The starting design was a 120-residue nanobody that sat against the helices of an HTH arsR-type domain-containing protein from Bacillota. All structures and binding outcomes described here were computed, and none was measured.

Target: MLEGVKIEALSRLFKVFGEPTRIKILWALNVHELCVLDICEVLDMTKSAVSHQLSTLKEAKLVKSRREGKEVYYSLDDEHVKEIFETGIVHVSHRCREGEKE

Starting nanobody: QVQLQESGGGLVQAGGSLRLSCAASGSGVYILLGDWDRQAPGKQRELVATISRRGITKYADSVKGRFTISRDNAKNTVYLQMNSLKPEDTAVYYCNAWIFDRGGGINEYWGQGTQVTVSS

Structure prediction before any mutation:
């Protein structure tokens, strides 16, 4: 049984997950670390929009950052975040195709 | 531009095996999610197997224990090992993938299909 604090934290985590733009950012970061400009290029987004989304994701502990020289690189926060994301993608792939029957 | 190249289809007797391959062309591309679908004549397309970048898999019930999906990230290739083939497995098999391309973003691609025919 989850404690009340853990229930709230889990709820907030999935609310942040459940936004299509943030899903795209998380999926790009699944490959390897990316800086803001890389994410802008990959997703065809403005620097302002990407920075805002990364701030939200970092606050929710879905991504982390590190500095290397002049660049700040983002990655998925830990292995559990990676597993949650990957399980979800596989799950929805099978569900979507089940609905394609005539 | 990124393309998927399928290979490994053909004619095989029941009980036999085939290995399908699906390779993503281009440098700097990564398969995020790989799927194999199949479509038999007069039937709807069916998802056969899925593999995530980290290797999480899921299979259609009809192929569990007989088919194995795998991937080689260094070659940007997804495989489908098909064992204990039955006439019911006869279909056109399609590779489908979501691919990360640093220059082109995240997009979905389909192969052109490869025929698998299992004779009794």

Residues are numbered sequentially along each chain, without an antibody numbering scheme. The binder's CDR1 and CDR3 covered a largely hydrophobic patch formed by target W27, A28, V31 and V42. CDR2 lay along a helix bearing target E86, V90 and H94. Farther along that helix, target R97 formed salt bridges with binder D35 and framework D37. This design was the first parent sequence.

## Variant 1: CDR2 and CDR3

R53S, Y59T and W98L together were disfavored by the calculation. Binder R53 had made a backbone hydrogen bond to target E86, W98 had rested against target W27, and Y59 had no steady partner. The variant could not be placed reliably, though losing an aromatic face beside W27 may have mattered.

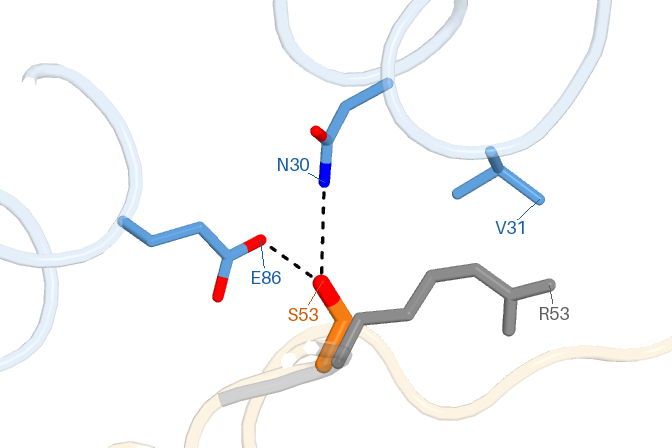
R53S near target N30, V31 and E86, with the old side chain gray, the new one orange and target residues blue. Each close-up shows one of several predicted models, with close polar atoms joined by dashes; the description keeps to bonds found in a majority of the models.

## Variant 2: CDR2

With S52A, R54G and K58G, predicted binding was improved, and this became the parent sequence. Binder A52 still touched target E86 but lost serine's hydrogen bond, and R53 lost its backbone bond there too. G54 kept its own backbone bond to E86 while shedding both a salt bridge to target E79 and a like-charge encounter with target K82. G58 traded lysine's contacts with target V90 and H94 for a backbone hydrogen bond to H94. Trimming side chains may have let the loop settle closer to the helix.

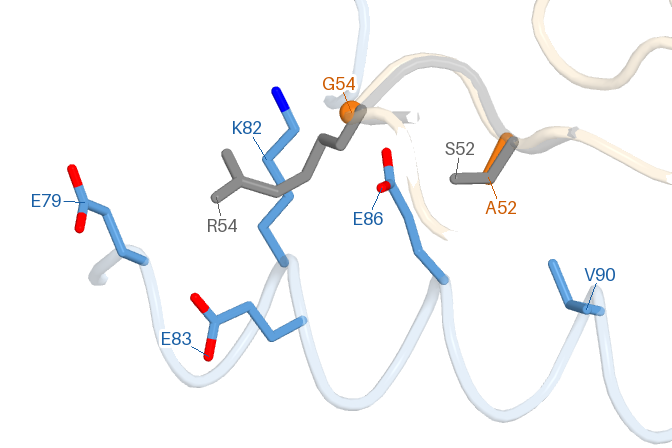
R54G and S52A beside target E79, K82, E86 and V90.

## Variant 3: CDR2 and CDR3

The combination of G54S, G103D and G105S was predicted to be very harmful. Binder G54 had bonded to target E86 through its backbone, G105 had grazed target V42, and G103 had no regular contact. No dependable complex emerged, and so few contacts do little to explain the loss.

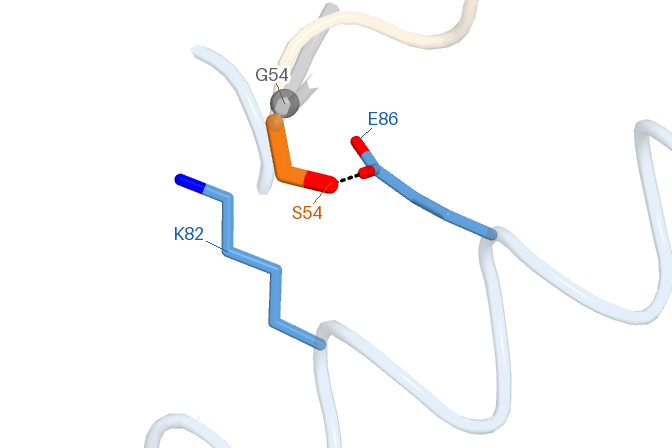
G54S beside target K82 and E86.

## Variant 4: all three CDRs

Y30F, L32P, G54N and G105Q sharply reduced predicted binding. Binder Y30 and L32 had covered target V31 and W27, respectively. The new arrangement was uncertain, but proline removes a backbone NH and restricts the chain, so it may have distorted CDR1.

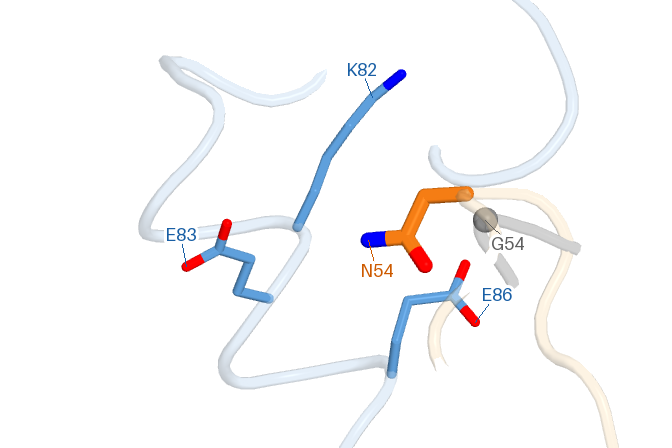
G54N near target K82, E83 and E86.

## Variant 5: CDR2 and CDR3

The calculation strongly disfavored G58P, Y59N, N96D and G105F. Binder G58 and N96 had hydrogen-bonded to target H94 and R97, respectively. Aspartate might seem a natural partner for arginine, but binder D35 and D37 were already nearby, and another acid could have crowded the site with charge. Without a reliable model, that remained conjecture.

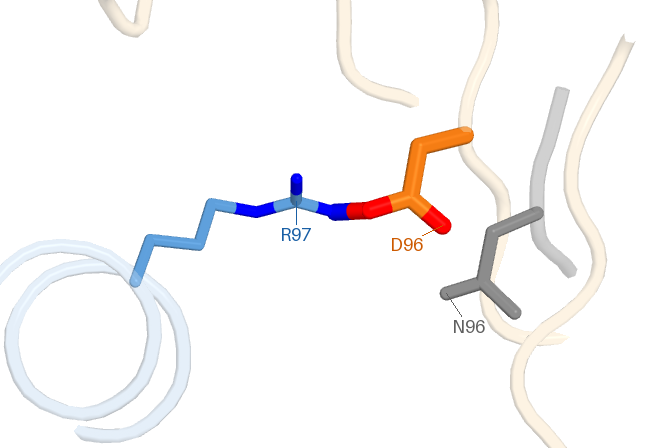
N96D beside target R97.

## Variant 6: all three CDRs

Predicted binding fell steeply with Y30H, A52L, Y59T and N96G, and the binder found no convincing position. Binder A52 had sat against target E86, perhaps with too little room for leucine. Glycine at 96 also removed the side chain that could bond to target R97.

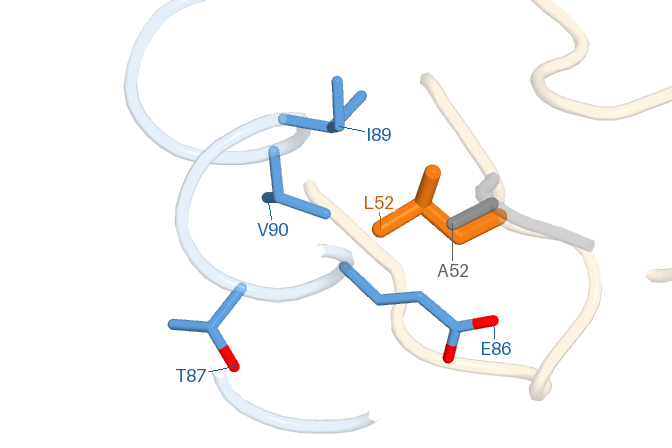
A52L among target E86, T87, I89 and V90.

## Variant 7: all three CDRs

L32R, G54Y, F100G and G104S were strongly disfavored by the calculation. Binder L32 had met target W27, while F100 had spanned target A28, V31, L34 and V42. The placement was unresolved, but adding a charge and deleting a ring plausibly spoiled this hydrophobic contact.

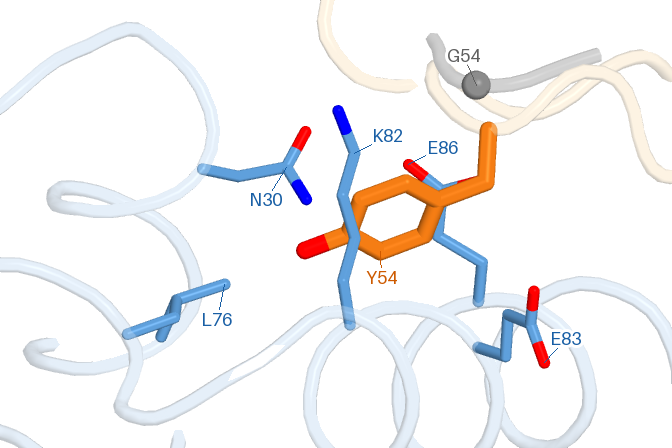
G54Y, with the variant laid onto the earlier design's pose, near target K82, E83 and E86.

## Variant 8: CDR2 and CDR3

Together, G54R, G58Q, F100V and R102M were predicted to be very harmful. Binder R102 lost the charge that had paired with target D38, and valine offered less reach across the patch that F100 had covered. No trustworthy complex was available to separate these effects from those in CDR2.

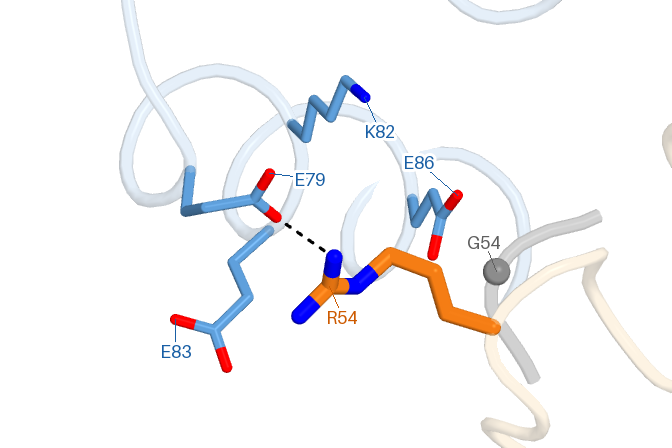
G54R near target E79, K82 and E86.

## Variant 9: CDR2

G54V, T57F and Y59L greatly reduced predicted binding. Binder V54 kept the backbone bond to target E86 and reached target K82. F57 spread over target E86, T87 and V90, where threonine had only brushed V90. However, binder I56 lost target V90, F100 lost target L34, and L59 had no steady partner. The added bulk may have displaced existing contacts.

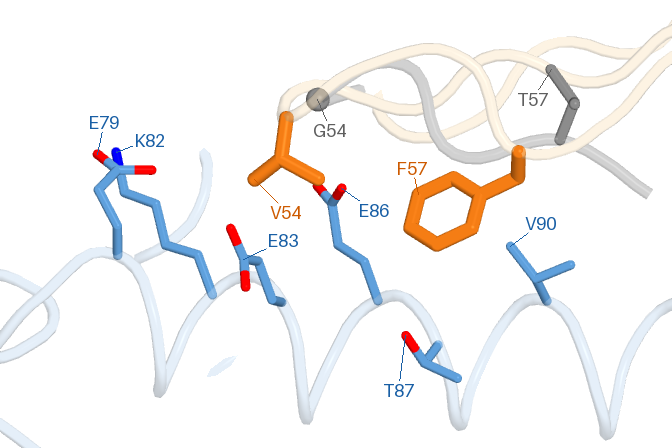
G54V and T57F along target K82, E86, T87 and V90.

## Variant 10: all three CDRs

The set L32M, T50L, G55N and N96M was heavily disfavored by the calculation and gave no reliable binding mode. Binder T50 had touched target V90 and hydrogen-bonded to target H94, while N96 had bonded to target R97. Replacing both with larger nonpolar residues may have left those polar partners unsatisfied.

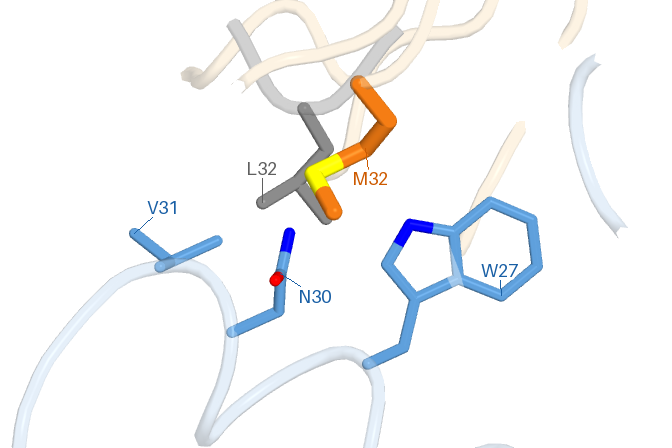
L32M near target W27, N30 and V31.

## Variant 11: all three CDRs

With L32I, G34A, I56T and R102L, predicted binding was much reduced. Binder I32 added target V31 to its contact with W27, and A34 made no lasting contact. T56 kept target V90 but lost isoleucine's contacts with E86 and T87. L102 lay against target D38 and V42, without the former salt bridge to D38. These mixed changes did not single out a cause.

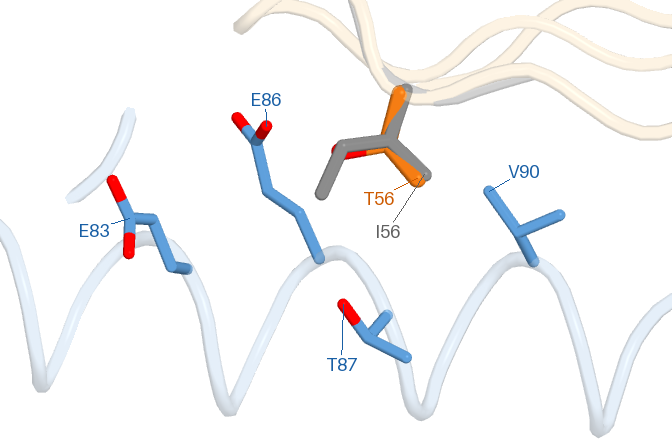
I56T beside target E86, T87 and V90.

## Variant 12: CDR2 and CDR3

T50H, T57W, G58H and W98M were predicted to do great harm. Three rings replaced small binder residues facing target V90 and H94, and the aromatic partner of target W27 was removed. Crowding along the helix was a reasonable guess, although the complex could not be modelled with confidence.

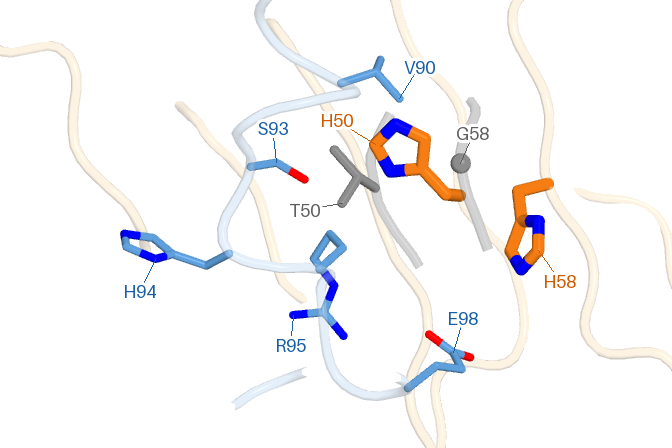
T50H and G58H near target V90, S93 and H94.

## Variant 13: CDR1 and CDR2

L32M, R53Y, G54R and I56T were favored by the calculation, giving a new parent sequence. Binder M32 reached target V31 as well as W27. Y53 rested on V31, as arginine had, and regained the backbone bond to target E86. R54 lay against target K82 and E86 despite sharing lysine's charge. T56 gave up target T87 but added side-chain and backbone hydrogen bonds to E86, and binder Y30 gained a bond to target H32.

The richer bonding around E86 may explain the gain. L32M, G54R and I56T had each appeared in a disfavored variant, so their value evidently depended on the accompanying replacements.

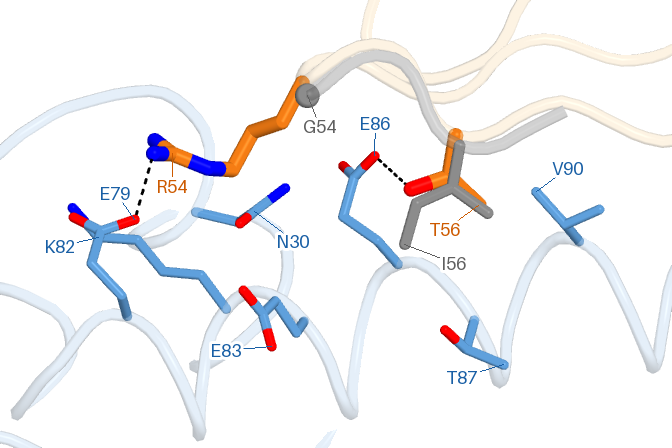
I56T and G54R near target K82, E86, T87 and V90.

## Variant 14: CDR2 and CDR3

Predicted binding was greatly reduced by A52S, T56I, F100Y and I106D. Binder S52 gained a hydrogen bond to target E86, but I56 lost threonine's bonds to it and Y53 lost its backbone bond. Y100 no longer reached target L34 or V42, and D106 left V42 to bond with target W27. Uncovering V42 and disturbing the E86 network probably outweighed the new polar contacts.

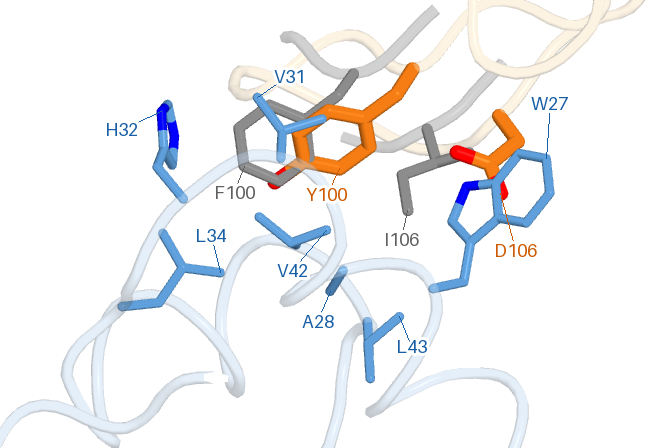
F100Y and I106D near target W27, V31, L34 and V42.

## Variant 15: CDR1 and CDR3

D35E, R102K and G105D were strongly disfavored by the calculation. Binder E35 formed a salt bridge with target R97, which D35 only grazed in this parent, and a hydrogen bond to target S93. K102 lost the bridge to target D38, D105 found no partner, and binder L33 slipped off target W27. Stronger polar contact at one end apparently did not offset losses elsewhere.

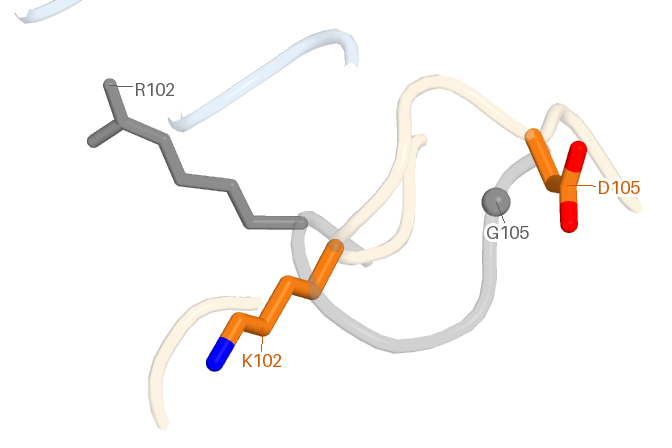
R102K and G105D, with the old binder laid onto the new pose and no target residue close enough to draw.

## Variant 16: CDR2 and CDR3

T57A, W98H, F100L and R102L were predicted to be helpful and were carried into the parent sequence. Binder A57 still only brushed target V90, and H98 kept a ring against target W27. L100 retained target V31 and V42 but released A28 and L34. L102 exchanged the salt bridge to target D38 for contact with target H32, so that bridge was dispensable here. Smaller side chains may have fitted better, though the contacts alone did not explain the gain.

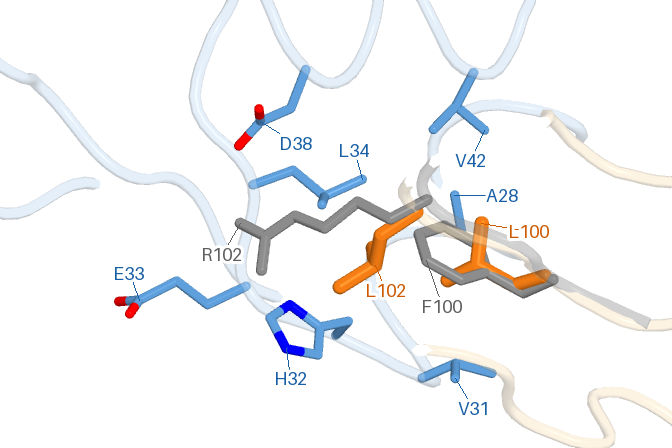
F100L and R102L near target V31, H32, D38 and V42.

## Variant 17: CDR2 and CDR3

The calculation disfavored T50D, G58S, Y59R and G103K. Binder D50 gained a hydrogen bond to target S93 but lost threonine's contact with target V90, while the other three positions stayed marginal. Placing a charge beside that valine may have been the cost.

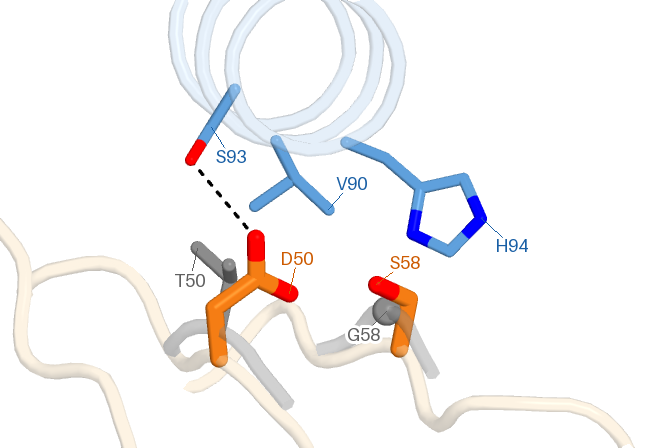
T50D and G58S near target V90, S93 and H94.

## The resulting design

Variant 16 was the best overall, with a confidently modelled interface and predicted binding far better than at the start. It carried L32M, S52A, R53Y, I56T, T57A, K58G, W98H, F100L and R102L, with position 54 back at arginine.

Final nanobody: QVQLQESGGGLVQAGGSLRLSCAASGSGVYIMLGDWDRQAPGKQRELVATIAYRGTAGYADSVKGRFTISRDNAKNTVYLQMNSLKPEDTAVYYCNAHILDLGGGINEYWGQGTQVTVSS

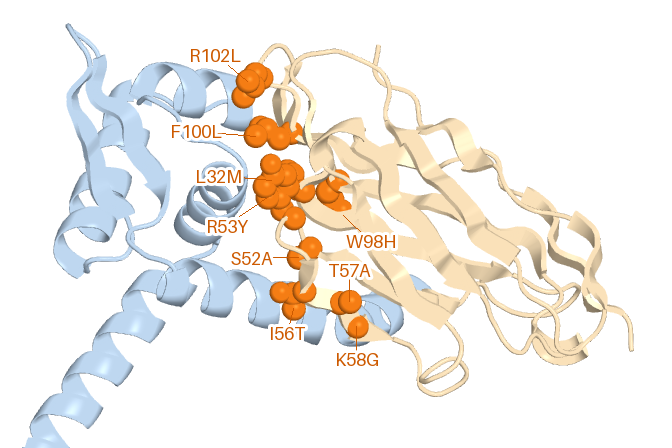
The final complex, with the target pale blue, the binder pale orange and side chains that differ from the start as orange spheres.

## What the predictions favored

Over target W27, V31, H32 and V42, the predictions favored nonpolar and aromatic cover from binder Y30, M32, L33, Y53, L100, L102 and I106, with a ring at 98 against W27. At target E86, they favored backbone hydrogen bonds from binder positions 53, 54 and 56, reinforced by the T56 hydroxyl. Along target V90 and H94, they favored compact binder residues, namely T50, A52, A57 and G58. Target R97 was served by the acidic binder pair D35 and D37.

The predictions argued against bulk along the V90 helix, new charges at the hydrophobic patch, and proline at binder 32 or 58. Every variant that altered binder T50, Y59, N96 or G105 was also disfavored. Because no replacement was tested alone, these preferences applied to combinations and remained inferences for any single position.